The target was a polymerase nucleotidyl transferase domain-containing protein from Thermoproteaceae.

Target sequence: MCLQYLLARRRVLENWREYVEALCAVAKALLGKARVIVFGSVARGDWAPDSDIDVLIVSPNAPDDPWKRAEISLTLKDAAGEASSVLELHIVTPRQYEDWYKKFIDAEVKIC

Starting minibinder sequence: MEEYRAIFPSPSDRPRFSTYVDAFIRERDGRYQIAAERVLGPKGVEPTPETVRRGQYAGPVRAELTRAEAERLRADEAALARFAEDLLRENR

The two are predicted to dock like this:
Amino acid sequence: MCLQYLLARRRVLENWREYVEALCAVAKALLGKARVIVFGSVARGDWAPDSDIDVLIVSPNAPDDPWKRAEISLTLKDAAGEASSVLELHIVTPRQYEDWYKKFIDAEVKIC
Amino acid sequence: MEEYRAIFPSPSDRPRFSTYVDAFIRERDGRYQIAAERVLGPKGVEPTPETVRRGQYAGPVRAELTRAEAERLRADEAALARFAEDLLRENR
């Protein structure tokens, strides 16, 4: 694992909010209505250098088709630049968020 | 087969979540593609098709395949699981 990769990961994790905030406009452009929520170790404040930033993209227009979700995810990751490899994106409907994720996540930060 | 799907439990170092991989292979317009996504759930819940199907999806990862890769992955689910895990670990 090269030093440039590790330094980029640390920079992203140390500044995670700014990187995730940049996704808001793109998510709304792709999905219309969208919320962006960070959860997991970043939201708890106990991330480690090998942590990912767990991000929920919640939209009533989140597609059921995995290939359409892949297109959206790739576009969001392209927009994220160096944060792309640190982000783990979860593109879900409000029902999936309410009926599943919300029941087990223990911390979240609403970004937009 | 136009589209092939398989779901696997995934080793994860996330102490608070269980993780599964949901992988899809398709052939379209002479191109072969794979998509994979992580599906998260609570710790202690067994990874079954029912628990995965409850509408929990992660953002997918996509890659191009050669014809030979697509044929191998459709025929060998253990190979598919390894390929999808590697794809998701690289994050591109």
């Amino acid at each position: 694992m090269c030093l440039q990769y590790l330094l980029a990961r640390r920079r992203v994790l140390e500044n995670w909010r700014e990187y995730v905030e940049a996704l808001c406009a793109v998510a709304k452009a792709l999905l219309g209505k969208a919320r962006v929520i960070v959860f997991g170790s970043v939201a708890r404040g106990d991330w480690a250098p090998d942590s990912d930033i767990d991000v929920l993209i919640v939209s009533p227009n989140a597609p059921d088709d995995p290939w359409k979700r892949a297109e959206i995810s790739l576009t969001l990751k392209d927009a994220a630049g160096e944060a792309s490899s640190v982000l783990e994106l979860h593109i879900v409907t409000p029902r999936q968020y309410e009926d599943w994720y919300k029941k087990f996540i223990d911390a979240e930060v609403k970004i937009c | 087969m136009e589209e092939y799907r398989a779901i696997f439990p995934s080793p994860s170092d996330r102490p608070r979540f269980s993780t599964y991989v949901d992988a899809f292979i398709r052939e379209r317009d002479g191109r072969y593609q794979i998509a994979a996504e992580r599906v998260l759930g609570p710790k202690g819940v067994e990874p079954t098709p029912e628990t995965v199907r409850r509408g929990q999806y992660a953002g997918p990862v996509r890659a191009e395949l050669t014809r030979a890769e697509a044929e191998r992955l459709r025929a060998d689910e253990a190979a598919l699981a390894r390929f999808a895990e590697d794809l998701l670990r690289e994050n591109r």

Every structure and every verdict on binding came from prediction, not measurement.

The first variant carried glutamate in place of Arg54, a residue in the binder's first helix that rested against the target's Trp100. Relative to the starting design, which served as the running best, predicted binding was essentially unchanged. The glutamate only grazed target Gln96 and Trp100, so the arginine's packing and positive charge probably contributed little. The mutation was not kept.

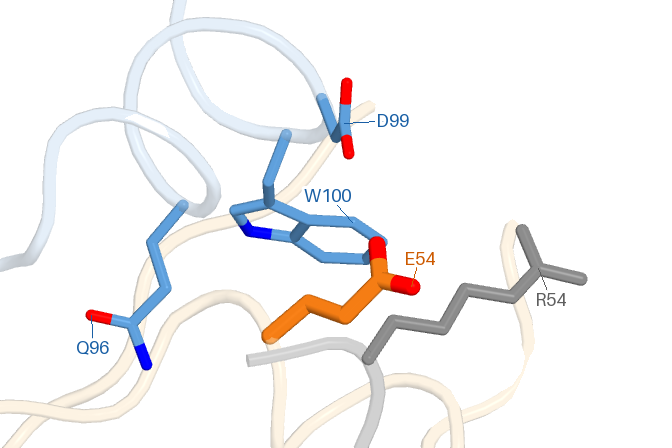
Glutamate (orange) in place of binder Arg54 (gray), with target Gln96, Asp99 and Trp100 (blue). Only one of the repeated predictions is pictured each time, with dashes for its possible hydrogen bonds; the text counts only contacts that most of the models share.

Leucine was next tried in place of Arg26, which lay on the binder's second strand against the target's Trp67. In the computational screen, this mutation was predicted to weaken binding greatly. The variant could not be placed reliably on the target, leaving its contacts unknown. Arginine can lay its flat, charged tip over an indole ring, an interaction that a branched aliphatic side chain may have been unable to replace. Arg26 was retained.

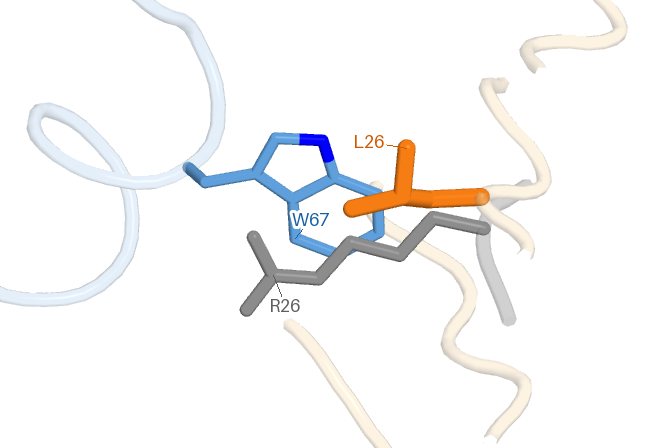
Leucine in place of binder Arg26, with target Trp67.

On the same binder strand, serine was put in place of Phe24, whose ring packed against the target's helical residues Pro66 and Trp67. With serine present, the binder was expected to hold the target less well. The small polar side chain still reached Trp67 but lost Pro66, suggesting that it covered this nonpolar patch less effectively than the ring. Phenylalanine stayed.

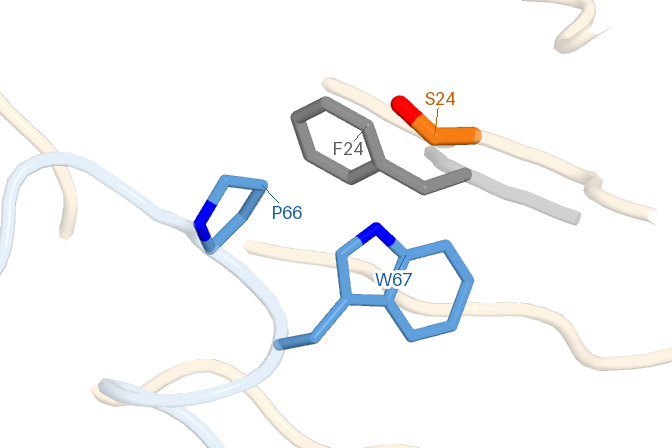
Serine in place of binder Phe24, with target Pro66 and Trp67.

Another variant had phenylalanine in place of Arg14, a binder loop residue that formed salt bridges with target Asp52, Asp54 and Glu88. When this mutation was introduced, the modelled complex was about as tight as before. The ring settled against target His90, while binder Arg16 lost both a salt bridge to target Asp106 and an unfavorable approach to target Arg44. Binder Phe17 exchanged target Phe39 for Trp100, and binder Pro60 gained target Ser73. New packing and relieved repulsion may have offset the missing salt bridges. The running best did not change.

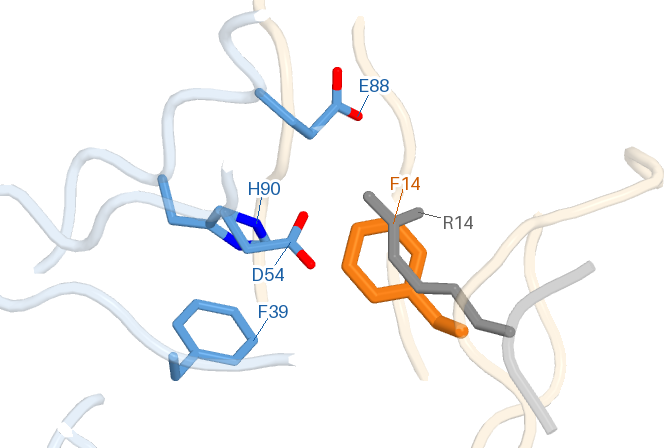
Phenylalanine in place of binder Arg14, with the earlier binder overlaid on the new pose beside target Phe39, Asp54, Glu88 and His90.

Glutamate was then examined in place of Tyr57, on the binder's fourth strand, where the tyrosine lightly brushed target Arg69, His90, Ile91, Val92 and Tyr101. The prediction was for a looser binder than the running best. No dependable bound arrangement emerged, and the tyrosine's faint contacts did not by themselves explain the loss. A charge may have been poorly accommodated on this partly nonpolar surface. Tyr57 was kept.

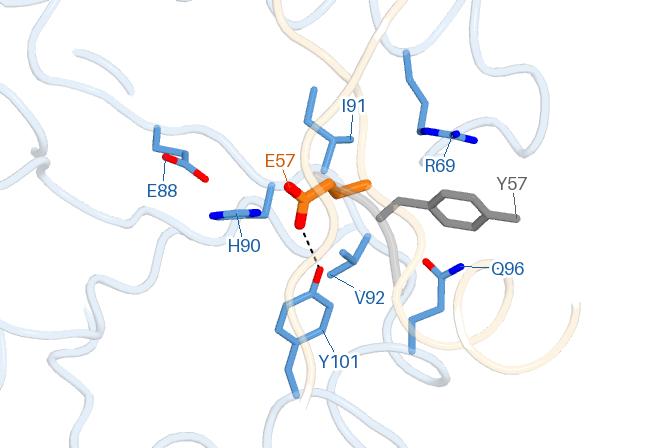
Glutamate in place of binder Tyr57, with target residues including Arg69, His90, Ile91, Val92 and Tyr101.

On the binder's first strand, phenylalanine was put in place of Glu3, which packed against the target's Trp67 and formed a hydrogen bond with it. Computed binding stayed level with the running best. The phenylalanine made no lasting target contact, but backbone hydrogen bonds appeared between binder Tyr57 and target His90 and between binder Asn91 and target Lys77. Either the glutamate's bond mattered little or these gains compensated for it. The mutation was set aside.

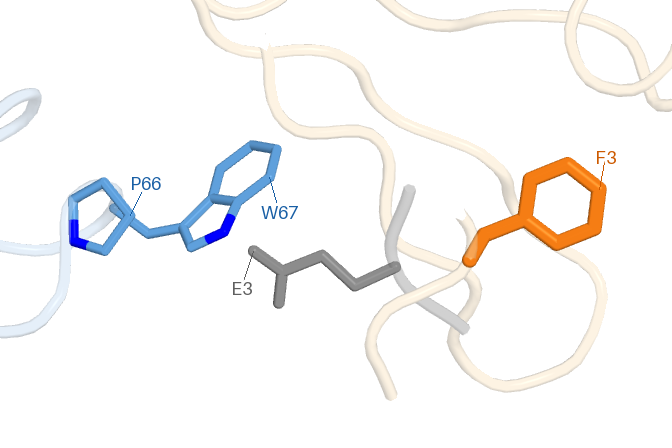
Phenylalanine in place of binder Glu3, with target Pro66 and Trp67.

The next variant carried leucine in place of Gly41, a residue of the binder's third strand in marginal contact with target Trp100 and Phe104. The screen predicted stronger binding, and this variant became the running best. The leucine itself had no persistent contact with the target, but the binder shifted its position. Binder Gln56 gained a hydrogen bond to the backbone of target Trp100, binder Tyr57 a backbone hydrogen bond to target His90, and binder Ala58 packing against target Glu88. Binder Arg14 lost its salt bridges to target Asp52 and Glu88, while binder Arg16 no longer sat near the like charge of target Arg44. The benefit was therefore probably indirect: leucine suits a strand better than flexible glycine and may have helped seat the fourth strand on the target.

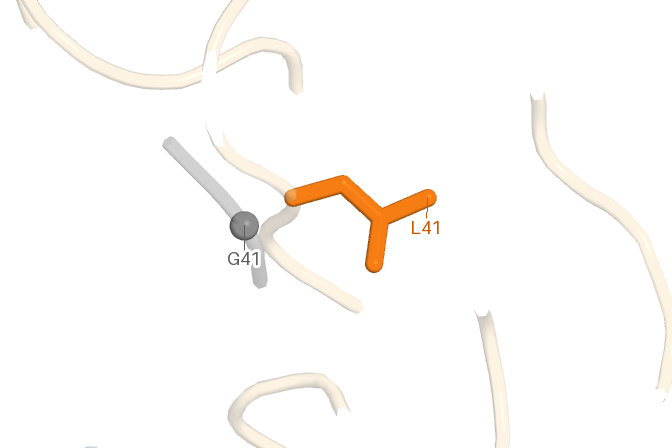
Leucine in place of binder Gly41, with the earlier binder overlaid on the new pose and no target residue near enough to draw.

With Leu41 carried forward, lysine was tested in place of Val61, on the binder's fifth strand, which only just reached target Ala70. Bearing this lysine, the binder was expected to bind less well. The new side chain came close to the target's Lys77, and binder Arg62 moved its packing from target Trp67 to Ala70. Repulsion between the two lysines was the likeliest cause, and valine was retained.

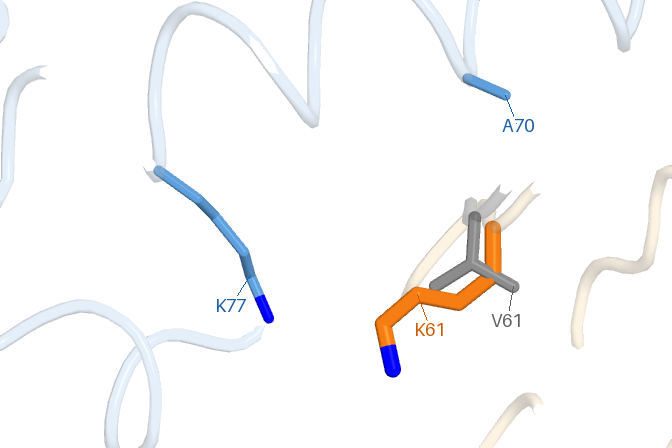
Lysine in place of binder Val61, with target Ala70 and Lys77.

Tryptophan was then put in place of binder Arg26, the second-strand residue lying against the target's Trp67. On its introduction, the predicted complex became far weaker, and the mutation was rejected. The modelling gave no trustworthy placement from which to read new contacts. Since leucine had fared similarly, neither hydrophobicity nor an aromatic ring seemed able to substitute for arginine's flexible reach and charge.

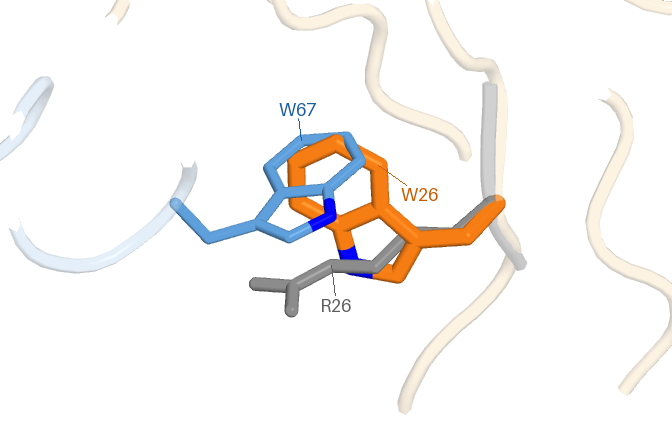
Tryptophan in place of binder Arg26, overlaid on the earlier design's pose beside target Trp67.

A further variant had threonine in place of Pro60. This binder loop residue nestled against target Arg69, Ala70 and Ser73 and made a backbone hydrogen bond to the serine. The variant was computed to be looser than the running best. Threonine preserved that bond and the contacts with Arg69 and Ala70, but no longer packed against Ser73, and binder Gln56 lost its bond to target Trp100. The rigid proline ring may have held the loop in a shape that fitted the target helix. Proline stayed.

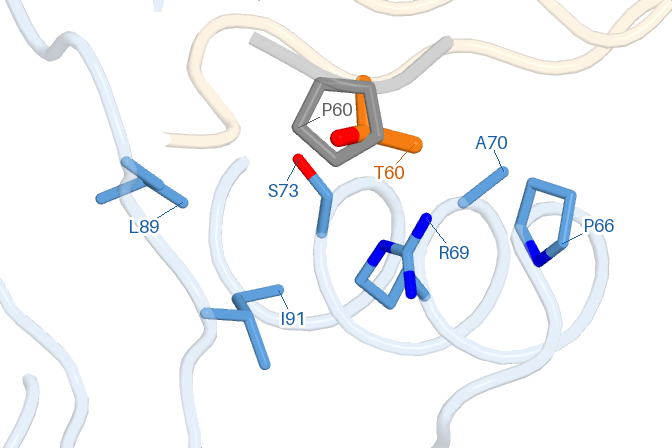
Threonine in place of binder Pro60, with target residues including Arg69, Ala70 and Ser73.

Methionine was tried in place of Phe24, the residue on the binder's second strand that covered target Pro66 and Trp67. Relative to the running best, predicted binding deteriorated. Methionine touched both target residues, so the contacts alone did not account for the difference. Together with the serine variant, the result suggested a need for a flat, rigid aromatic surface, which a flexible nonpolar chain did not supply. Phe24 was again kept.

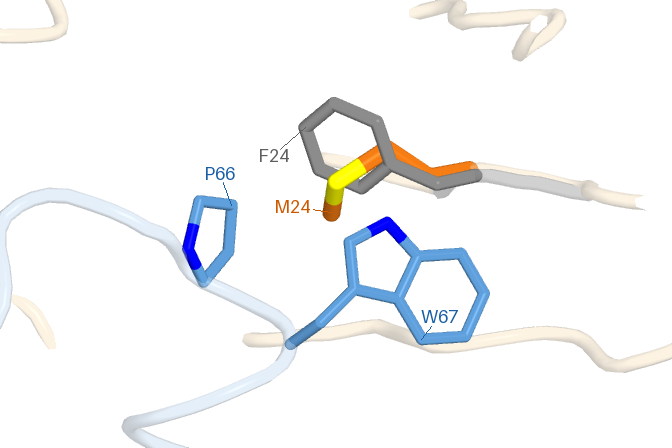
Methionine in place of binder Phe24, with target Pro66 and Trp67.

On the binder's fourth strand, glycine was put in place of Gln56, which hydrogen-bonded to the backbone of target Trp100 and leaned on target Tyr101. In the screen, this mutation was predicted to strengthen binding, and it joined Leu41 in the running best. Glycine scarcely touched either target residue, but its neighbors engaged the target's Gln96, binder Gly55 through a backbone hydrogen bond and binder Tyr57 through packing. Binder Arg54 left target Trp100, and binder Arg62 moved from target Trp67 to Ala70. Removing the side chain may have given the backbone the room or freedom to fit more closely, outweighing the lost bond.

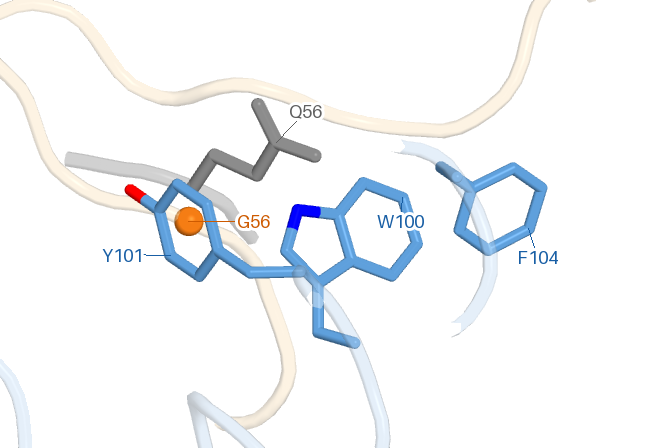
Glycine in place of binder Gln56, with target Trp100, Tyr101 and Phe104.

Isoleucine was next placed in the binder in place of the loop residue Arg16, which by this stage rested on the target's Phe104. With isoleucine there, the binder was expected to bind about equally well. The contact with Phe104 survived, implying that it depended more on nonpolar surface than on charge. The mutation was not adopted.

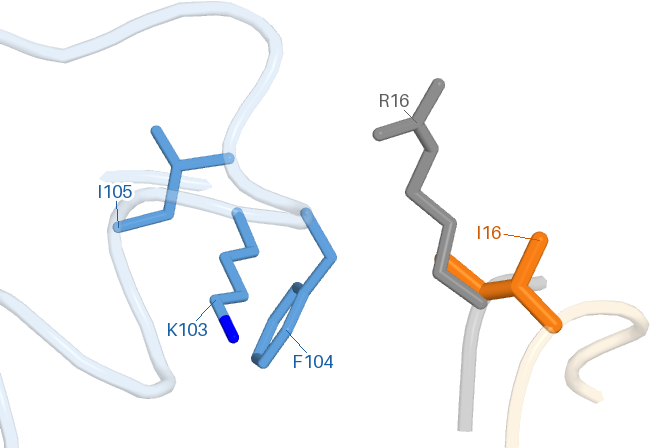
Isoleucine in place of binder Arg16, with target Lys103, Phe104 and Ile105.

At the binder's C-terminus, isoleucine was tested in place of Arg92, which now only skimmed target Lys77 and Ser84. When the mutation was made, the modelled complex was neither appreciably tighter nor weaker. Isoleucine found no stable partner, although binder Leu40 gained packing against target Trp100. The terminal side chain appeared to matter little, and the running best stood.

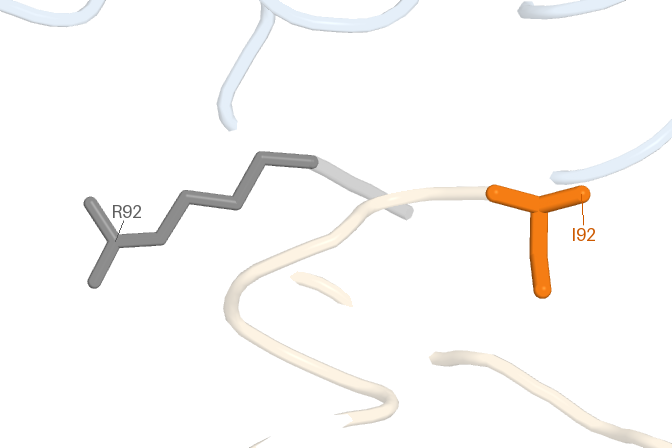
Isoleucine in place of binder Arg92, with the earlier binder overlaid on the new pose and no target residue near enough to draw.

Tyrosine was introduced in place of Arg62, which sat on the binder's fifth strand against target Ala70. The prediction put this variant on a par with the running best. Tyrosine spread across target Trp67, Ala70, Glu71 and Leu74, and binder Val61 also reached Leu74. The contacts did not reveal why this broader coverage brought no advantage. Arg62 remained.

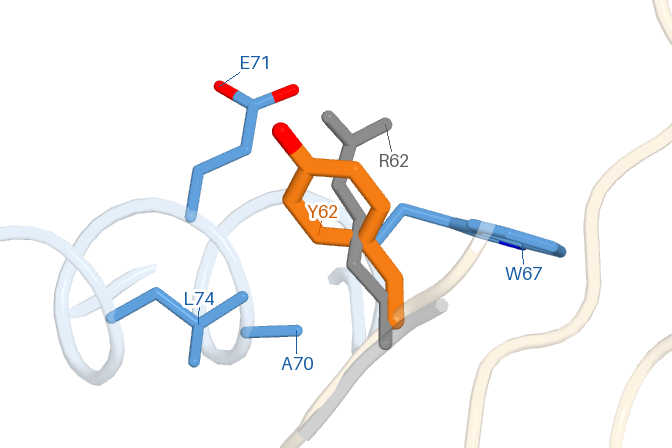
Tyrosine in place of binder Arg62, with target Trp67, Ala70, Glu71 and Leu74.

Another variant carried glycine in place of binder Arg26, the second-strand partner of the target's Trp67. Computed binding declined relative to the running best, and the arginine was kept. Glycine hardly reached Trp67, but binder Arg28 now packed against that residue and binder Arg62 hydrogen-bonded to its backbone. Partial compensation by these arginines might explain why the penalty was milder than those seen with leucine and tryptophan, although those were tested in earlier backgrounds.

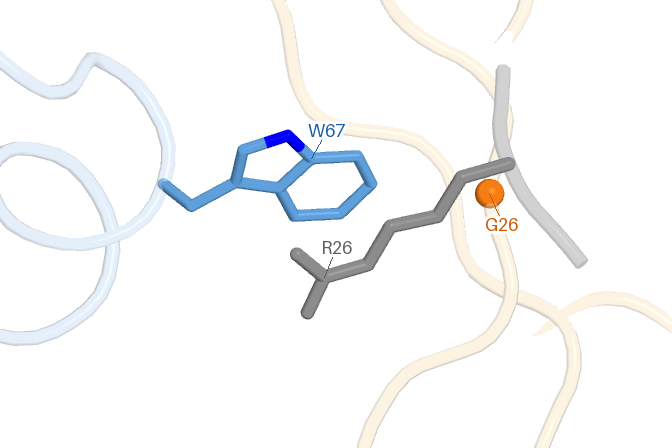
Glycine in place of binder Arg26, with target Trp67.

Tryptophan was examined in place of Gly56, on the binder's fourth strand, where glycine made only glancing contact with target Trp100 and Tyr101. The screen predicted much weaker binding, so glycine was retained. The indole packed against target Phe39, Tyr101 and Phe104 and formed a hydrogen bond with target His90, but the backbone bond from binder Gly55 to target Gln96 disappeared. As with glutamine, a side chain here probably hindered the close backbone fit, at a cost that its own contacts could not repay.

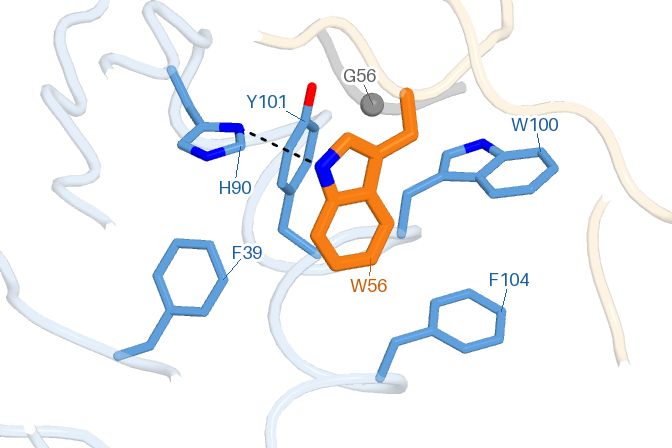
Tryptophan in place of binder Gly56, with target Phe39, His90, Trp100, Tyr101 and Phe104.

The best design overall carried leucine in place of Gly41 and glycine in place of Gln56. It ranked far above the starting design in predicted binding, and its interface was modelled with confidence.

Final minibinder sequence: MEEYRAIFPSPSDRPRFSTYVDAFIRERDGRYQIAAERVLLPKGVEPTPETVRRGGYAGPVRAELTRAEAERLRADEAALARFAEDLLRENR

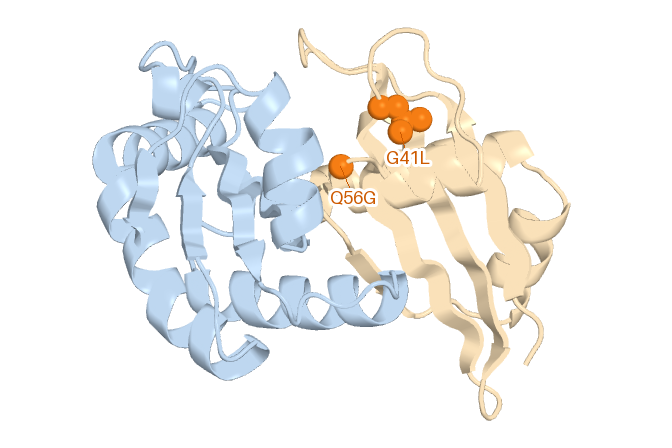
The whole final complex, with the target in pale blue, the binder in pale orange and the side chains that differ from the start as orange spheres.

Taken together, the predictions favored a binder that enclosed the target's Trp67 and laid its own backbone along the target strand bearing Leu89 and His90. Around Trp67, they preferred an aromatic ring at binder position 24 and arginine at position 26. Binder Gln33 and Ala35 also packed there, and binder Glu37 formed a salt bridge with target Arg69, but these positions were not varied. The binder segment from Gly55 to Pro60 supplied backbone hydrogen bonds to target Gln96, Tyr101, His90, Leu89 and Ser73. It fared best with glycine at 56, tyrosine at 57 and proline at 60, apparently helped indirectly by leucine at 41.

The predictions disfavored hydrophobic replacement or removal of the side chain at binder position 26, serine or methionine at 24, bulk at 56, glutamate at 57, threonine at 60, and a positive charge at 61 near the target's Lys77. Binder positions 3, 14, 16, 54, 62 and 92 each tolerated the one substitution tried, without benefit. On the whole, a close backbone fit appeared to count for more in predicted binding than additional side-chain contacts.